# Shaping a minibinder for chloroplast initiation factor IF-1

How can a small helical protein cover exposed hydrophobic side chains while also satisfying the charges around them? That is the problem posed by this site of strands and loops on chloroplastic translation initiation factor IF-1 from Cupressales. All structures and binding effects described here are computed by a model, not measured.

Target sequence: MNKKNYIIVEGLVTEAFPNGMFTVHLDNGEDVLTCISGKIRYKSIRILRGDRVKVELTPYDLRKGRIIFRCPPKSINGYDDDADVIF

Starting binder, 65 residues in three helices: GNEEFVREIVEQGREMSPDDRRQFLRPLERLAEKNEAKARRDGSRREYYEANAEAWRRIVREIQQ

Computed backbone of the complex, before any changes:
């Protein structure tokens, strides 16, 4: 319990950057800067704006995290409540 | 800590071309703004969000130097 200090929160990728980092709007309401995990990089999985992802965070620093999983796309079901983020 | 967090991101931003840097900086400014808004809304975590916002603002300033 104490030796596992990471939490995993799902979110939506809102921006992708040329340096391989991304911003993610998490389902808990936080916005975080992320990099991809070595596993994602090793498997050559592309992360794009609009993808749903699982993000590994510490409970002590929610400013940054690590994308560990790309979820299957959800095309219609209700993740569109902040259109001004999309510009 | 915060110094390492800031330094890592500043170094990445400083190595970017001007166009890439602008694309990188804009979302960081938005992160600062969102944390400032949360500080106004959540008094129990106000200092936490204020410190986060300051860290993002500092990163933006240092990348532009």
């Amino acid at each position: 319990m104490n030796k596992k200090n990471y939490i995993i929160v799902e979110g939506l990728v809102t921006e992708a950057f040329p340096n391989g980092m991304f911003t993610v709007h998490l389902d808990n309401g936080e916005d975080v800067l992320t990099c991809i995990s070595g596993k994602i990089r090793y498997k050559s999985i592309r992360i794009l704006r609009g993808d749903r992802v699982k993000v590994e965070l510490t409970p002590y620093d929610l400013r940054k995290g690590r994308i560990i999983f790309r979820c299957p796309p959800k095309s219609i079901n209700g993740y569109d409540d902040d259109a001004d983020v999309i510009f | 800590g915060n110094e390492e967090f800031v330094r890592e991101i500043v170094e990445q931003g400083r190595e970017m071309s001007p166009d890439d840097r602008r694309q990188f900086l804009r979302p960081l400014e938005r992160l600062a703004e969102k944390n400032e808004a949360k500080a106004r809304r959540d008094g129990s975590r106000r200092e936490y969000y204020e410190a986060n916002a300051e860290a993002w603002r500092r990163i933006v300033r240092e990348i532009q130097q």

Each step mutates the template, meaning the best binder so far.

## N to Y at position 2, Y to W at position 48

Binder N2 in helix 1 hydrogen-bonds to target R63, and binder Y48 in helix 3 to the backbone of target L62. What happens when both grow larger?

The variant ranks far worse. It has no reliable bound structure, so neither mutation can be singled out.

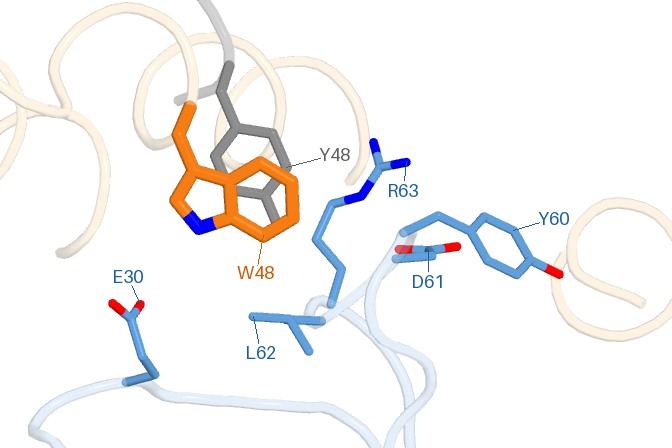
Y to W at position 48, with the old side chain gray, the new one orange, and target E30, Y60, D61, L62 and R63 blue. Dashes in these pictures mark polar contacts in a single prediction; the text counts only contacts that most of the models share.

## N to V at position 2, Q to Y at position 12

In helix 1, N2 and Q12 hydrogen-bond to target R63 and N19, respectively. Can valine and tyrosine replace these amides?

Together they underperform in silico. Lost hydrogen bonds could be responsible, but the binder's placement is too uncertain to tell.

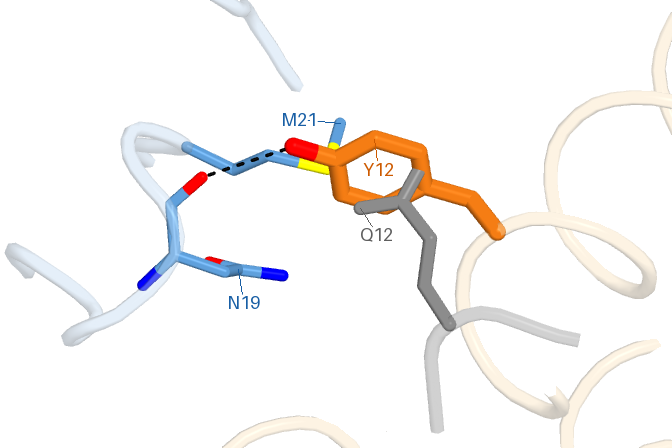
Q to Y at position 12, beside target N19 and M21.

## R to K at position 30, K to R at position 38

In helix 2, R30 forms a salt bridge with target E15, while binder K38 pairs with target E30 and hydrogen-bonds to the G29 backbone. Are the two bases interchangeable?

The swap is expected to reduce affinity. Binder K30 has no stable partner, and R38 keeps only its salt bridge. Reach and geometry apparently matter as well as charge.

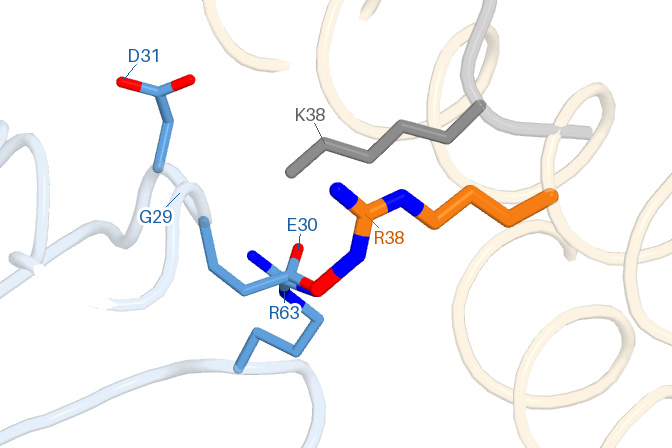
K to R at position 38, near target G29, E30, D31 and R63.

## F to H at position 5, E to W at position 8

Helix 1 rests F5 against target R63 and K64, and its E8 forms a salt bridge with that lysine. How do histidine and tryptophan fare?

They rank worse, and no dependable complex emerges. A more polar ring and the loss of a negative charge are both plausible costs.

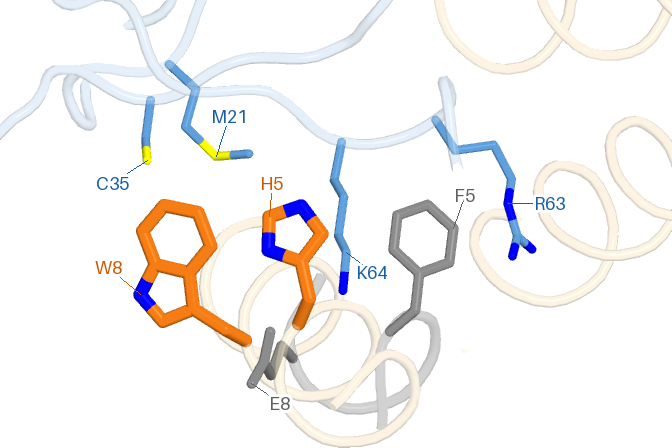
F to H at position 5 and E to W at position 8, with target M21, C35, R63 and K64.

## F to Y at position 5, L to H at position 28

Binder F5 lies against target R63 and K64, while L28 in helix 2 grazes target L33. What does added polarity do here?

This pair underperforms badly in silico, leaving the binding geometry unresolved. The new polar groups may be costly to bury.

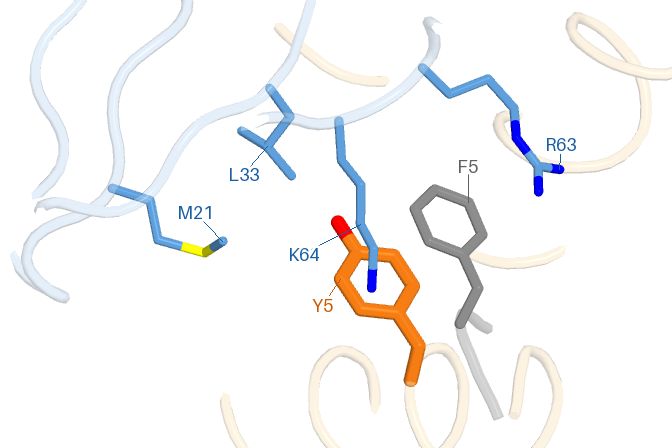
F to Y at position 5, overlaid on the earlier design's pose, with target M21, L33, R63 and K64.

## L to G at position 28

Binder L28 makes only glancing contact with target L33. What if its side chain is removed?

Predicted affinity falls, and the binder cannot be placed reliably. Leucine may support the binder's own fold, whereas glycine removes packing and tends to loosen helices.

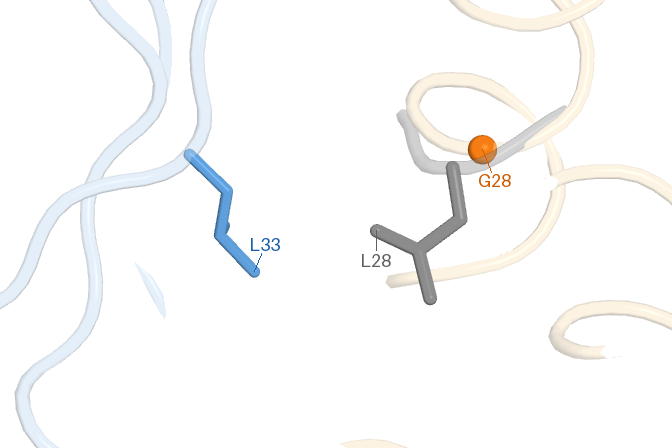
L to G at position 28, opposite target L33.

## N to V at position 2, Q to R at position 23

Binder N2 hydrogen-bonds to target R63, and Q23 in helix 2 brushes target F17 and P18. Do valine and arginine shift the balance?

The ranking hardly moves, so the starting design remains the template. Valine gives up the hydrogen bond and skims target D61, while arginine only just reaches target F17.

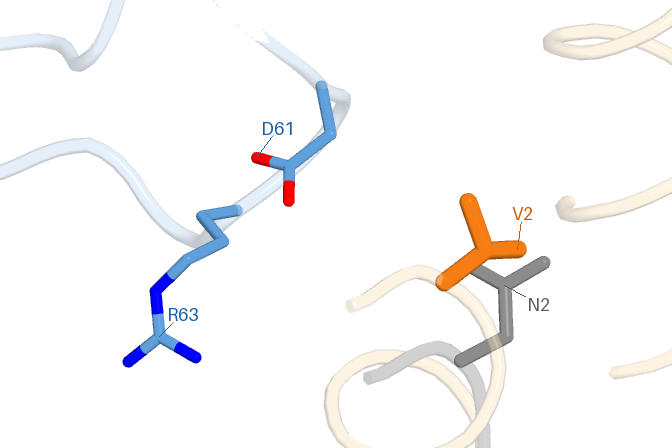
N to V at position 2, near target D61 and R63.

## P to A at position 27

Within helix 2, P27 sits against target E15 and F17. How does alanine compare?

It ranks better and enters the template. Binder A27 retains only the contact with target F17, and binder N2 and F5 lose theirs with target R63. These losses do not explain the gain. A likely cause is a more regular helix, since alanine supplies the backbone NH that proline lacks.

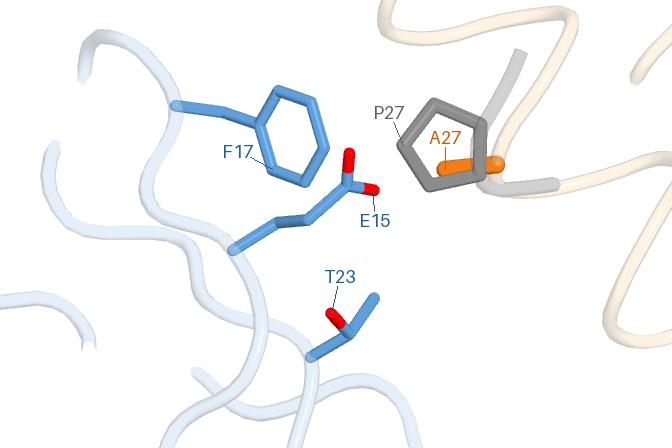
P to A at position 27, with target E15, F17 and T23.

## Q to L at position 12, R to W at position 45

Binder Q12 now lies against target N19 and M21, while R45, in a binder loop, has no lasting partner. What comes of making both hydrophobic?

The variant underperforms in silico. Leucine keeps the same neighbours and tryptophan finds none, but binder F24 loses contact with target M21. Disturbed packing may contribute.

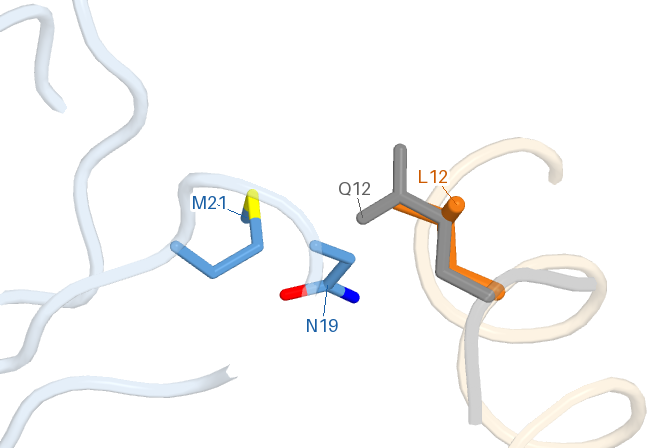
Q to L at position 12, beside target N19 and M21.

## K to Y at position 38

Binder K38 hydrogen-bonds to the backbone of target G29 and pairs with the charge of E30. Can a neutral ring stand in?

Tyrosine ranks about level and is not retained. It leans on target E30 and hydrogen-bonds to the G29 and D31 backbone, perhaps offsetting the lost salt bridge.

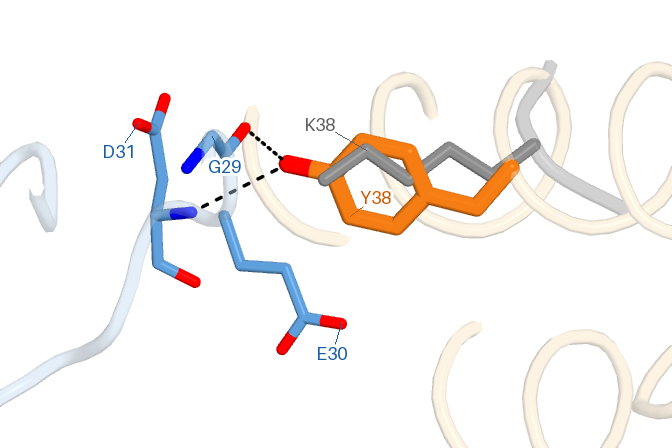
K to Y at position 38, with target G29, E30 and D31.

## Q to R at position 23, Y to M at position 48

Binder Q23 brushes target F17, and binder Y48 now only skims target Y60, D61 and R63. What do arginine and methionine bring?

They are expected to enhance affinity, and both join the template. Binder R23 forms a salt bridge with target E15, hydrogen-bonds to the A16 backbone and lies along F17. Methionine finds no stable contact, which suggests, without proving, that arginine contributes more. Arginine made neither polar bond in the earlier variant that still had P27, so its setting may matter.

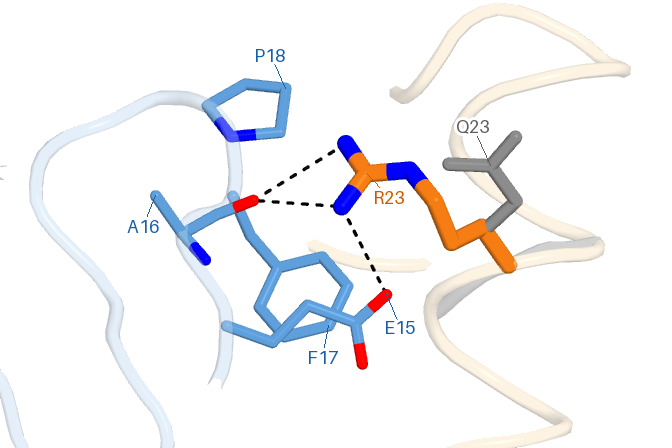
Q to R at position 23, with target E15, A16, F17 and P18.

## K to H at position 38

Binder K38 still bonds to target E30 and the G29 backbone. Does a shorter, mostly neutral histidine make a difference?

Predicted affinity is essentially unchanged, and lysine stays. Histidine scarcely reaches either partner, suggesting that these bonds add little net benefit.

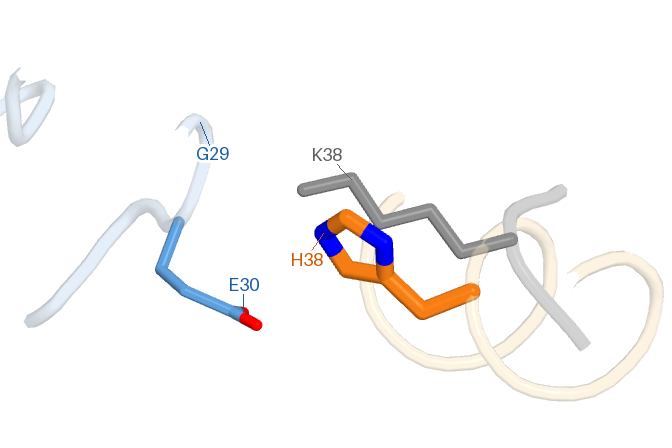
K to H at position 38, near target G29 and E30.

## Q to I at position 12, W to Y at position 56

Binder Q12 hydrogen-bonds to target N19 and touches M21, while W56 in helix 3 covers target L33 and R63. How do isoleucine and a smaller ring perform?

This step is roughly a tie, leaving the template unchanged. Isoleucine keeps only target M21. Tyrosine rests on target R63 and hydrogen-bonds to its backbone. Binder L31 also gains target V32 and L33, and binder M48 gains target L62. Gains and losses may cancel.

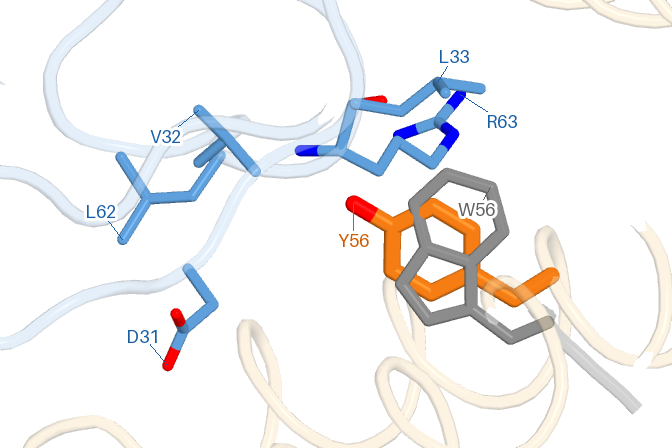
W to Y at position 56, with target D31, V32, L33, L62 and R63.

## I to T at position 9, W to Y at position 56

In helix 1, I9 contacts target L33, and binder W56 meets target L33 and R63. What happens when both shrink?

The pair outperforms the template in silico and is carried forward. Threonine only grazes target L33, and tyrosine again bonds to the R63 backbone. Binder F5 and L31 now reach target L33, with the leucine also meeting target V32. Smaller side chains may let their neighbours settle closer, though neither mutation is tested alone.

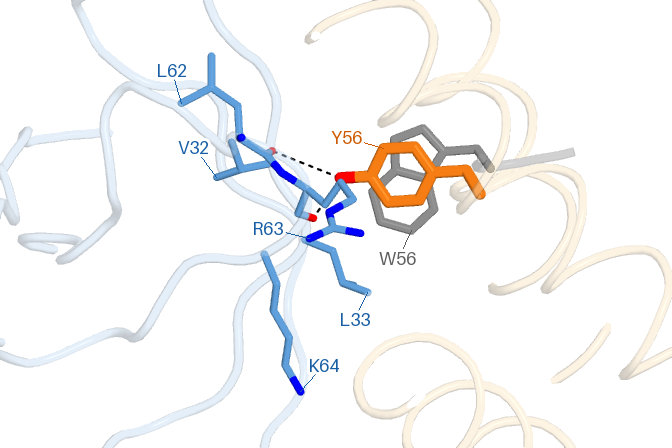
W to Y at position 56, with target V32, L33, L62, R63 and K64.

## Q to H at position 12, L to W at position 31

Binder Q12 engages target N19 and M21, and L31 in helix 2 lies across target D31, V32 and L33. How do rings suit these positions?

A large drop in affinity is predicted. Histidine loses target N19. Tryptophan adds target T23 and binder M16 gains target F17, but binder A27 and K34 lose packing, and Y56 loses its hydrogen bond. The bulky indole may wedge the surfaces apart, although histidine could share the blame.

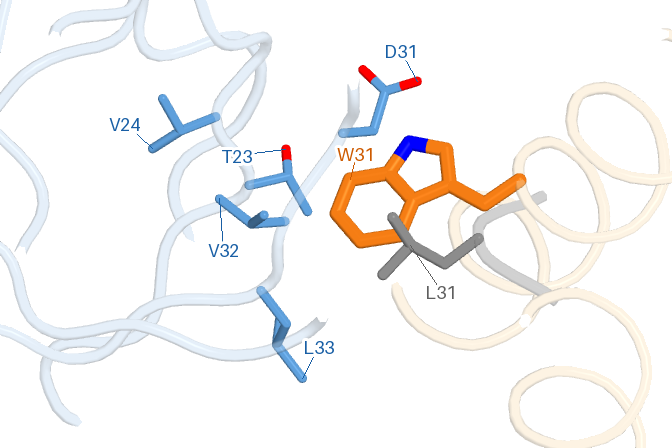
L to W at position 31, with target T23, V24, D31, V32 and L33.

## R to Y at position 45

The binder's loop residue R45 lightly brushes target L62. Would tyrosine behave differently?

It ranks much the same and is set aside. The ring makes no persistent contact, as might be expected at the edge of the interface.

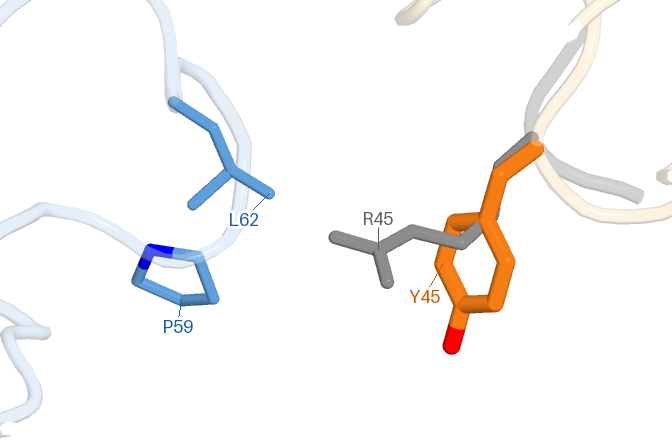
R to Y at position 45, near target P59 and L62.

## R to E at position 23, Y to W at position 56

Binder R23 engages target E15, A16 and F17, while binder Y56 bonds to the backbone of target R63. What follows from reversing the charge and restoring tryptophan?

The design ranks worse. Both positions lose their polar bonds, and glutamate may repel target E15. Binder A55 gains target R63 and tryptophan regains target L33, but binder F5 and L31 lose their recently added contacts. Either mutation could contribute.

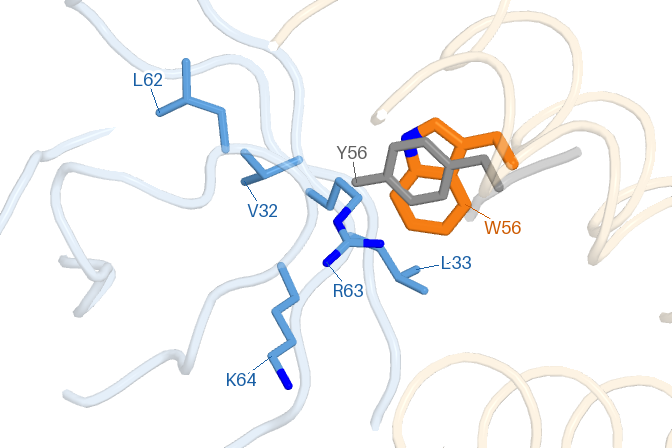
Y to W at position 56, with target V32, L33, L62, R63 and K64.

## Q to I at position 12, E to R at position 62

Binder Q12 bonds to target N19 and touches M21, whereas E62 in helix 3 has no regular target partner. What effect do isoleucine and arginine have?

Little changes in the ranking, and neither is kept. Isoleucine touches only target M21, binder F24 loses that same residue, and arginine stays unengaged. The hydrogen bond to target N19 appears dispensable here.

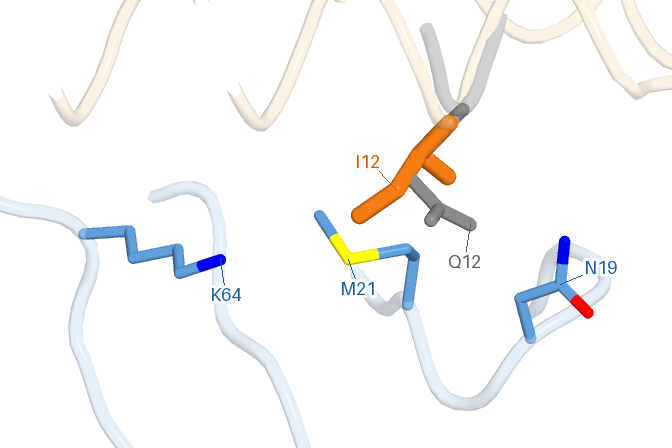
Q to I at position 12, with target N19, M21 and K64.

## M to Y at position 48

Binder M48 now nestles against target Y60 and L62. How does the original tyrosine compare?

The two rank about equally, and methionine stays. Tyrosine reaches the same partners, although binder L31 loses target L33. This supports the inference that R23 drove the gain when it arrived with M48.

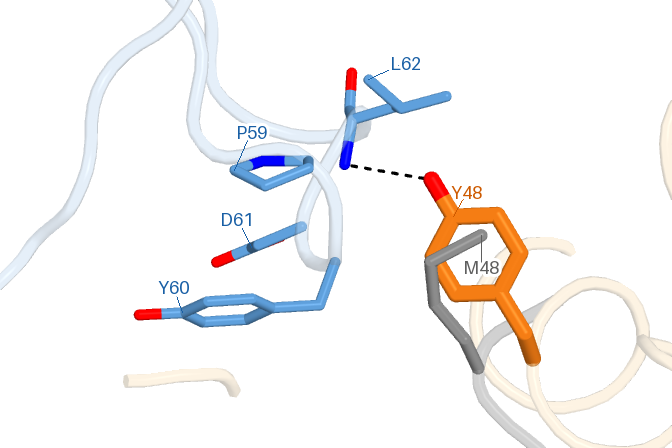
M to Y at position 48, with target P59, Y60, D61 and L62.

## What this target wants from a binder

The best design ranks far better than the start. It carries I to T at position 9, Q to R at position 23, P to A at position 27, Y to M at position 48 and W to Y at position 56.

Final sequence: GNEEFVRETVEQGREMSPDDRRRFLRALERLAEKNEAKARRDGSRREMYEANAEAYRRIVREIQQ

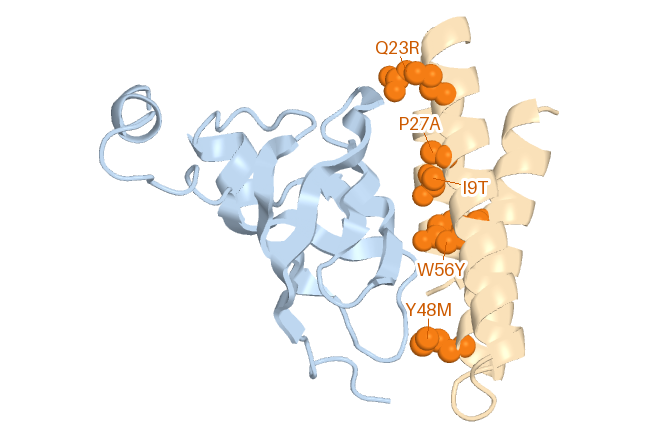
The final complex, with the target pale blue, the binder pale orange and side chains that differ from the start as orange spheres.

The predictions favor a hydrophobic centre, with binder F5, F24 and L31 around target L33, and binder F24 and a small, helix-friendly A27 against target F17. Nearby, they favor arginines at binder positions 23 and 30 to reach target E15. They also prefer binder T9 together with Y56, whose hydroxyl can bond to the backbone of target R63.

The rim looks more tolerant. Binder K34 and K38 pair with target D31 and E30, but position 38 also accepts tyrosine or histidine. Position 48 takes methionine or tyrosine, and position 12 glutamine or isoleucine.

The predictions disfavor proline at binder position 27 and glycine at 28. Paired mutations, where blame is less certain, also argue against more polar rings at 5, an acid at 23, lysine at 30 and tryptophan at 31 or 48.